The target is pyruvate kinase from Reinekea blandensis, possibly just one domain of it.

Target sequence: MNAGNLRVTESVCKSAVNIAQDLSVDLIVVATEHGKSVKSVRKYFPRAQILALTRSTKTAQHLCLTKGVTTSHVEPFESSDSLYEKAKEKALQYGLAKSGDTIVVVAGALFESTNTVSVQIID

Starting minibinder: DEFEIEFYFDFDSDFYTFDNVSGFEFSLSDDGTVRVRLVDDNGKTILEAVAPAGSEEIVSTDVGEFTLENNDDGIIRFRINVRKKR

Folding the sequences together gives this model.
Amino acid sequence: MNAGNLRVTESVCKSAVNIAQDLSVDLIVVATEHGKSVKSVRKYFPRAQILALTRSTKTAQHLCLTKGVTTSHVEPFESSDSLYEKAKEKALQYGLAKSGDTIVVVAGALFESTNTVSVQIID
Amino acid sequence: DEFEIEFYFDFDSDFYTFDNVSGFEFSLSDDGTVRVRLVDDNGKTILEAVAPAGSEEIVSTDVGEFTLENNDDGIIRFRINVRKKR
Repeated sequence: MNAGNLRVTESVCKSAVNIAQDLSVDLIVVATEHGKSVKSVRKYFPRAQILALTRSTKTAQHLCLTKGVTTSHVEPFESSDSLYEKAKEKALQYGLAKSGDTIVVVAGALFESTNTVSVQIID
Repeated sequence: DEFEIEFYFDFDSDFYTFDNVSGFEFSLSDDGTVRVRLVDDNGKTILEAVAPAGSEEIVSTDVGEFTLENNDDGIIRFRINVRKKR
């Protein structure tokens, strides 16, 4: 992650929390390699639960100690669409959402820099 | 300074709405460029729009309209009307 782009990451994470509250979304899914985006999301005090998806076993272990965060270790994805499908799958698997629910997904290209927020409807 | 992002998400509007939207994606690049992508129930991209900092895009199609405003001062507004599936 480039340390010089904290402006984008913070803005996206703040916006994700605002979107979740505006749309009455109960789950924010955060794709992260190092856990920083989870920390950034949490600091805006979301009412939604947080599901962290990470390719890093070390990060998954650290995040499991974080109150209010459910964590899943996942395999690498080929595209953003694969990430969104995995986010929906894990949300259902962990009972954090159900079919018909709207969820918010926070991610970054190449998992290195968070720059994207998505709103997804679970089929 | 940080970007300020405002989303306005409307159902049952009197205006054109996008049918069969199952999600949207909003990306912000390091230079302040914003990209929005809408997807349908099959995961297919319905529409993509890109707005550099200081620009405004209003996209009207046969199936809906959205606006993407990316001001020079870092305020980004995204408005979309979406028709409910049933």

All structures and outcomes here come from a prediction model rather than from measurement, and real binding may differ.

## Design 1: E2K

E2K scores below the starting design, which remains the reference. The mutation reverses a charge in the binder's opening loop. Neither version is placed reliably on the target, so no contact can explain the drop.

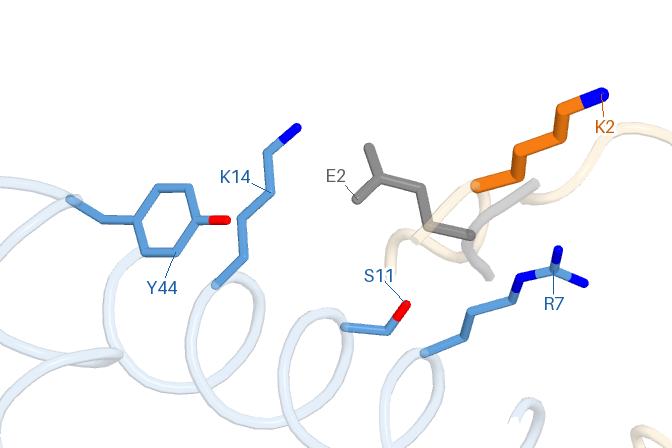
E2K near target Arg7, Ser11, Lys14 and Tyr44, with the old side chain gray, the new one orange and target residues blue. These views use one predicted model apiece and draw its polar contacts as dashes; a bond that most other predictions lack is treated as absent in the text.

## Design 2: F3Y and E25A

The predicted effect of F3Y with E25A is negative. One adds a hydroxyl in the opening loop, and the other removes an acid from the binder's second strand. Docking remains uncertain, and neither mutation can be singled out.

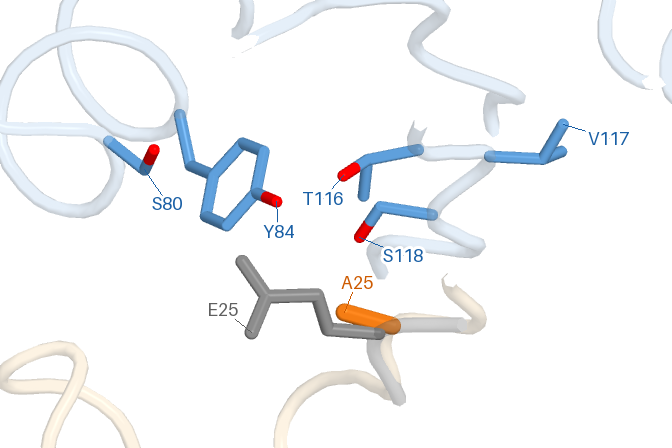
E25A with target Ser80, Tyr84 and Thr116 to Ser118.

## Design 3: L28F

L28F scores about level with the reference and is dropped. An aromatic ring at this second-strand position leaves the binder's placement as unsettled as before.

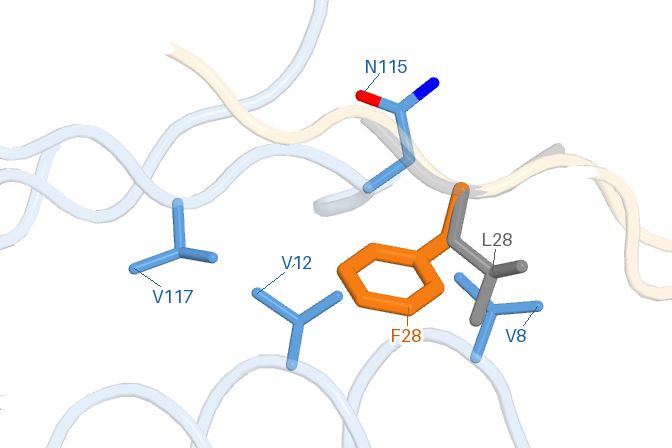
L28F with target Val8, Val12, Asn115 and Val117.

## Design 4: F24L

With F24L, the modelled interaction gets stronger, and this design becomes the reference. A defined pose appears, in which the backbone of binder Leu24 hydrogen-bonds to target Ser118 and to the backbone of Val119, as in paired β-strands. Since these are main-chain bonds, the smaller side chain probably helps indirectly, by letting the second strand settle against the target's.

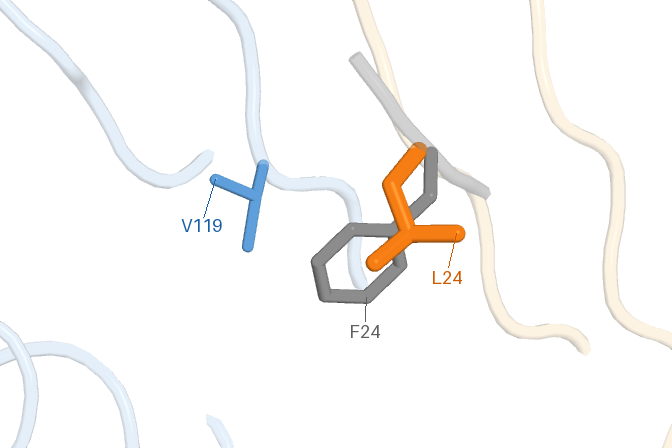
F24L beside target Val119.

## Design 5: F7K and L24E

F7K with L24E is computed to be strongly unfavorable. In the reference, binder Phe7 rests against the target's helical Ile19 and Leu23, while Leu24 pairs with its strand. Now the pose is no longer dependable. Burying charges on this nonpolar surface is probably costly, though either mutation could be responsible.

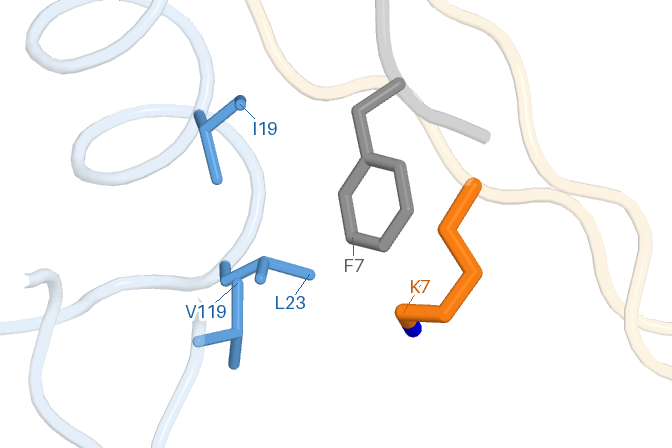
F7K laid onto the earlier pose, with target Ile19, Leu23 and Val119.

## Design 6: S27T

S27T is superior by the score and is carried forward. Binder Thr27 keeps the serine's hydrogen bond to target Thr116 and adds contact with Asn115. Threonine retains a hydroxyl, offers an extra methyl and favors strands, any of which may help here.

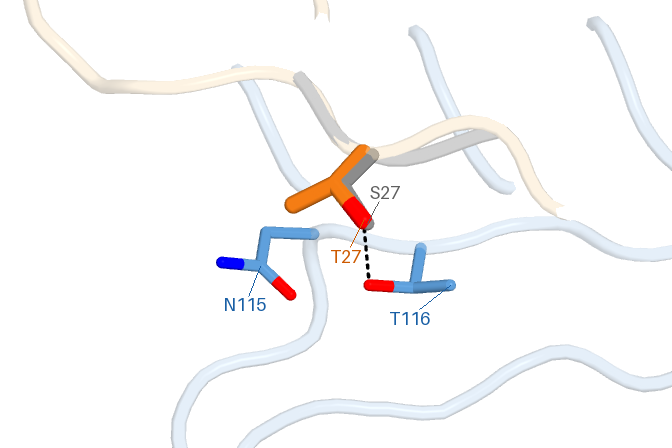
S27T with target Asn115 and Thr116.

## Design 7: F3Y

F3Y alone has an essentially neutral predicted effect and is not kept. Binder Phe3 lies against target Ser11, whereas Tyr3 makes backbone hydrogen bonds with Asn5 and Arg7. Binder Glu4 also gains a salt bridge to target Lys14. The loop seems to exchange one arrangement for an equivalent one.

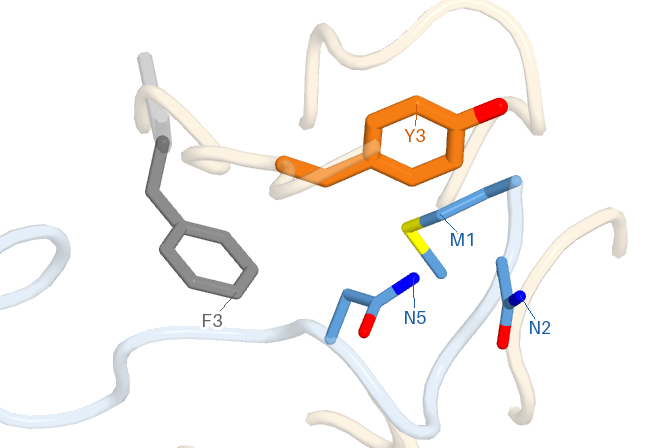
F3Y with target Met1, Asn2 and Asn5, the old binder laid onto the new pose.

## Design 8: S22R

S22R strengthens the modelled interaction, giving a new reference. Binder residue 22, in the second strand, keeps its backbone hydrogen bond with target Ile121, and Glu4 forms a salt bridge to target Lys14. Arginine may suit the nearby acidic Asp123 of the target, but it makes no new contact at this stage, so the reason is uncertain.

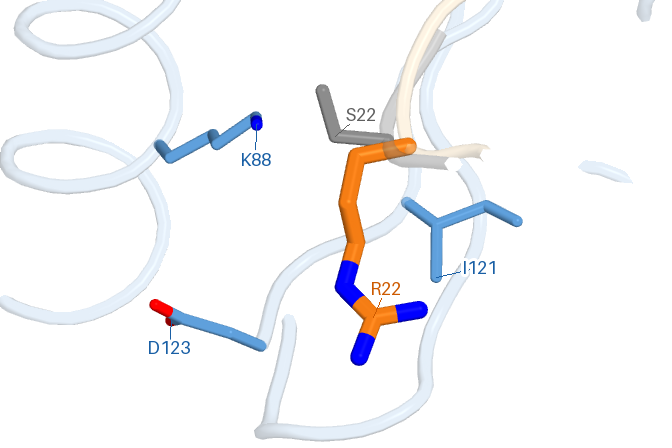
S22R with target Lys88, Ile121 and Asp123.

## Design 9: E2Y and L28V

Together, E2Y and L28V are inferior by the score. Binder Glu2 forms a salt bridge with target Lys14, whereas Tyr2 only grazes Glu10. Val28 keeps the leucine's backbone bond to target Asn115 and its contact with Val8, but loses Val12. Binder Phe3 gains contact with Val8. Either the lost charge pair or the reduced packing could explain the decline.

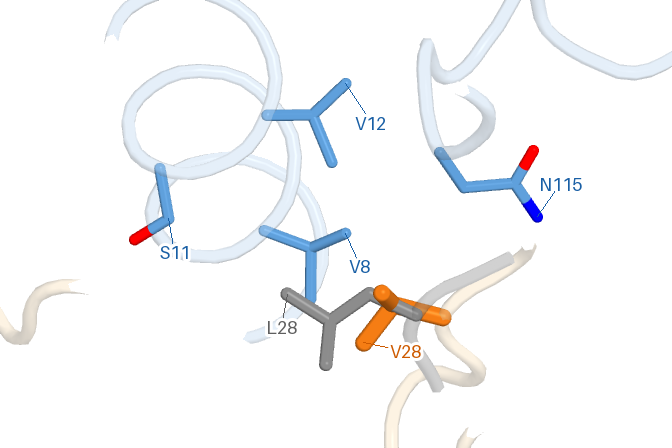
L28V with target Val8, Ser11, Val12 and Asn115.

## Design 10: F66L

For F66L, the predicted effect is negative. Residue 66, in the binder's sixth strand, has no lasting target contact in either form. Yet binder Phe7 loses target Ile19, and Glu25 loses its hydrogen bond to target Ser80. The large ring may support the fold that positions them.

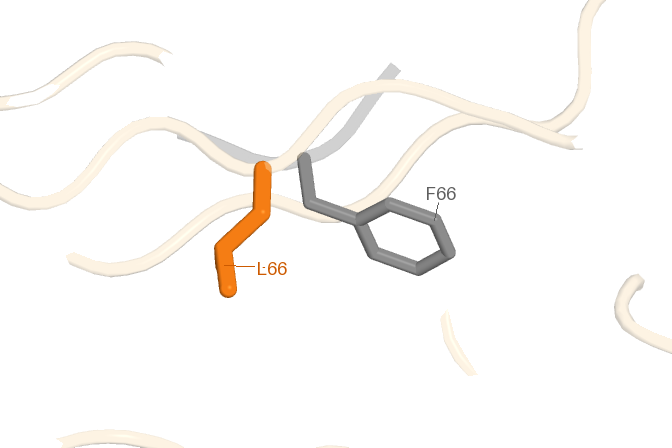
F66L, with no target residue close enough to draw.

## Design 11: E4N

E4N leaves the modelled interaction about unchanged, and the reference stands. Binder Glu4 forms a salt bridge with target Lys14, while neutral Asn4 merely brushes Lys14 and Ser15. Binder Phe3 gains contact with target Arg7. This particular bridge appears dispensable, perhaps because Glu2 can pair with the same lysine.

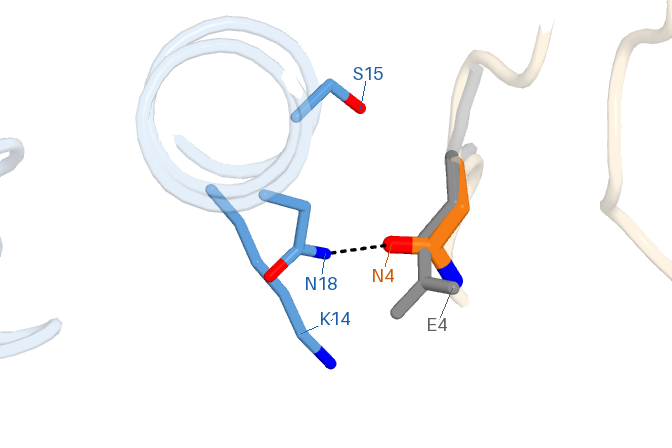
E4N with target Lys14, Ser15 and Asn18.

## Design 12: E25L

E25L scores far below the reference. Binder Glu25 hydrogen-bonds to target Ser80 and Tyr84 and lies against Tyr84 and Thr116. Leucine touches Tyr84 and Ser118 but cannot accept side-chain hydrogen bonds, and binder Phe3 also leaves target Ser11. This hydroxyl-rich patch apparently needs a polar partner, for which nonpolar contact is a poor substitute.

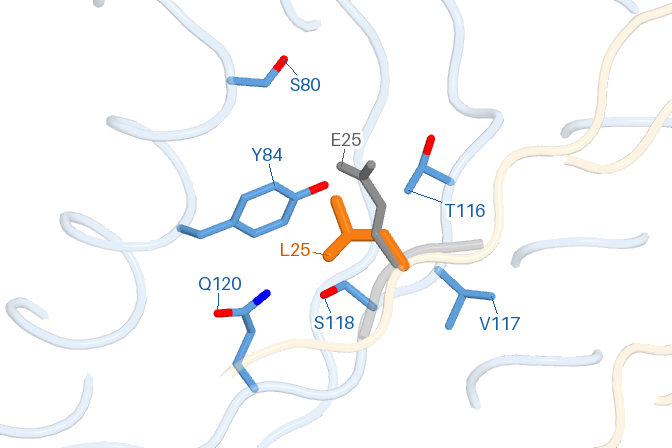
E25L with target Ser80, Tyr84, Thr116 to Ser118, and Gln120.

## Design 13: T27N

T27N is computed to be highly unfavorable. Binder Thr27 hydrogen-bonds to target Thr116, but with asparagine the binder has no trustworthy placement. Serine and threonine both make that bond, suggesting that a short hydroxyl side chain fits where an amide does not. Asparagine is also a poorer strand former.

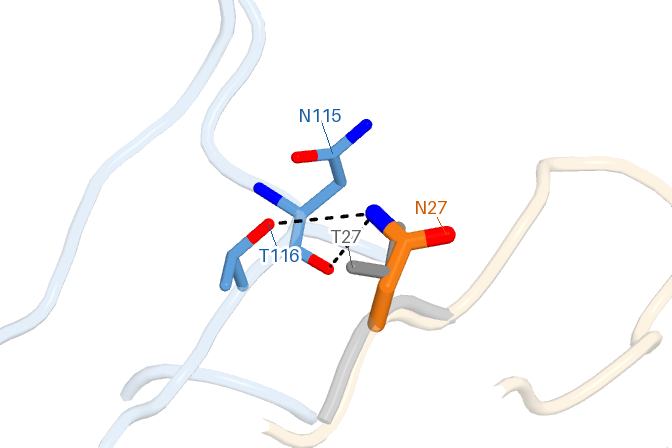
T27N with target Asn115 and Thr116.

## Design 14: D1W

D1W scores much like the reference and is set aside. The binder's terminal Asp1 skims target Arg7 and Ser11, and tryptophan skims only Arg7, so its ring finds little to cover. Elsewhere, binder Arg22 gains a salt bridge to target Glu85, while Phe3 loses a backbone bond to Ser11 and Phe7 loses Ile19. These changes may cancel out.

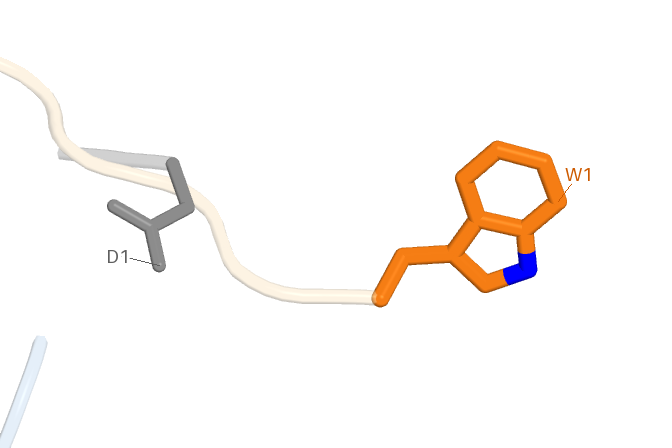
D1W, the old binder laid onto the new pose, with no target residue close enough to draw.

## Design 15: F7L and L28V

F7L with L28V has a positive predicted effect, and both are carried forward. Binder Phe7 covers target Ile19, Leu23 and Val119. Leu7 instead sits against Ser11, with a backbone hydrogen bond to Ser15. Val28 preserves the contacts with target Val8, Val12 and Asn115.

The binder's opening segment seems to slide along the target helix. Phe9 now meets target Ser15 and Val117, and Glu6 replaces Glu4 as a partner of Lys14, while Phe3 loses its bond to Ser11 and Ile5 leaves Ser15. This rearrangement may explain the gain, but neither mutation is tested alone, and L28V also appears in the lower-scoring Design 9.

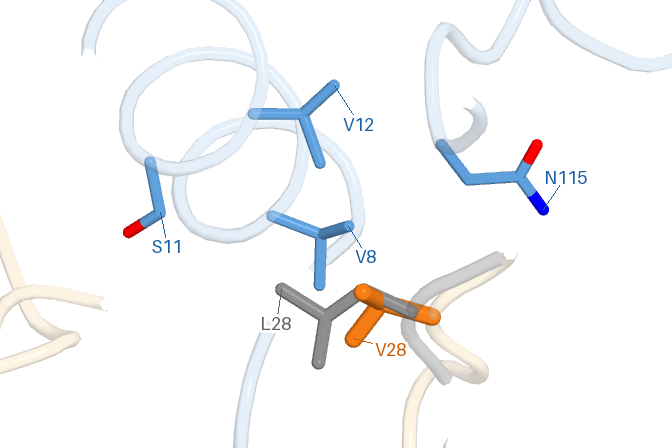
L28V with target Val8, Ser11, Val12 and Asn115.

## Design 16: G64D

The modelled interaction gets much weaker with G64D. Gly64, in the binder's sixth strand, has no persistent contact with the target, yet aspartate leaves the whole pose in doubt. Contacts do not explain this, although the fold may need glycine's small size or backbone freedom.

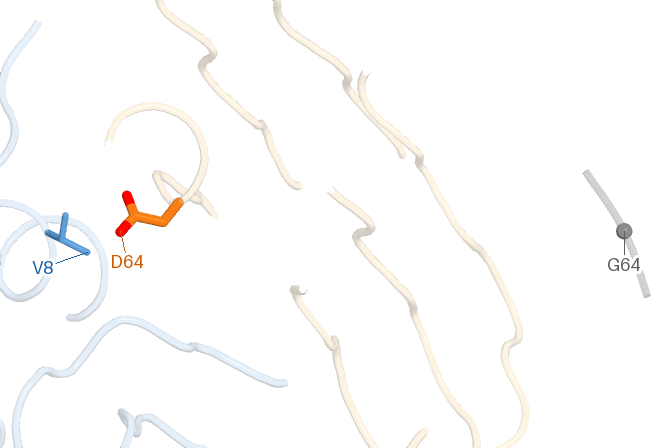
G64D laid onto the earlier pose, with target Val8.

## Design 17: G23I

By the score, G23I is far inferior. Binder Gly23, in the second strand, lightly touches target Val119 and Gln120. Isoleucine presses against Gln120, and the pose shifts. Binder Phe26 gains target Val117, but Glu6 loses Lys14, and Leu7 loses Ser11 and Ser15. The added bulk probably displaces the binder, at the expense of its helix contacts.

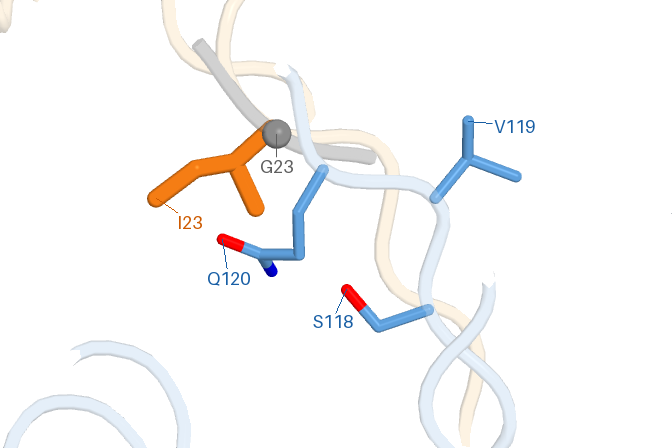
G23I with target Ser118, Val119 and Gln120.

## Design 18: F66L

On the current reference, F66L is computed to be strongly unfavorable. Residue 66 again makes no regular target contact, but the pose moves. Binder Glu6 loses target Lys14, and Leu7 trades Ser11 and Ser15 for Ile19. Glu4 and Ile5 return to Lys14 and Ser15. This partly reverses the rearrangement of Design 15, again suggesting a structural role for Phe66.

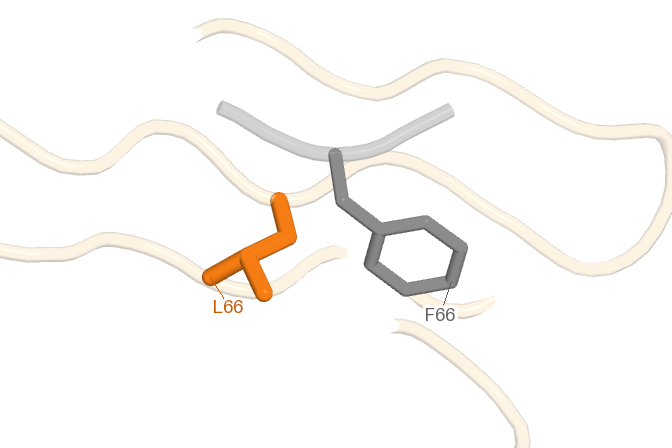
F66L, with no target residue near enough to show.

## What the target wants

The best design overall is Design 15, carrying F7L, S22R, F24L, S27T and L28V. It scores far above the start, and its interface is predicted with confidence.

Final sequence: DEFEIELYFDFDSDFYTFDNVRGLEFTVSDDGTVRVRLVDDNGKTILEAVAPAGSEEIVSTDVGEFTLENNDDGIIRFRINVRKKR

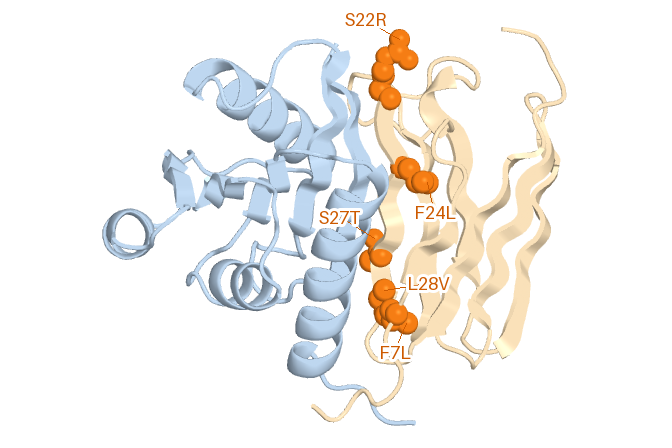
The final complex, target pale blue and binder pale orange, with side chains that differ from the start as orange spheres.

The predictions favor a binder strand paired with the target's, joining the backbones of binder residues 22, 24, 26 and 28 to target Ile121, Val119, Val117 and Asn115. Along it, they favor arginine at 22, which ends up in a salt bridge with target Asp123, glycine at 23, leucine at 24 and an aliphatic side chain at 28 for target Val8 and Val12. Polar partners matter too: binder Glu25 bonds to target Tyr84, Thr27 to Thr116, and Arg37 to Ser80.

Beside the strand, the model favors nonpolar cover. Binder Leu7 meets target Ser11, while Phe9, Phe11, Phe15 and Tyr16 spread over Ile19, Leu23, Val117, Val119 and Ile121. An acid in the opening loop, here Glu6, pairs with target Lys14.

The predictions argue against charging binder positions 7 and 24 together, bulk at 23, leucine at 25, asparagine at 27, and disturbing Gly64 or Phe66. Binder Asp41 remains close to the like-charged target Asp123, a possible repulsion that is left untested.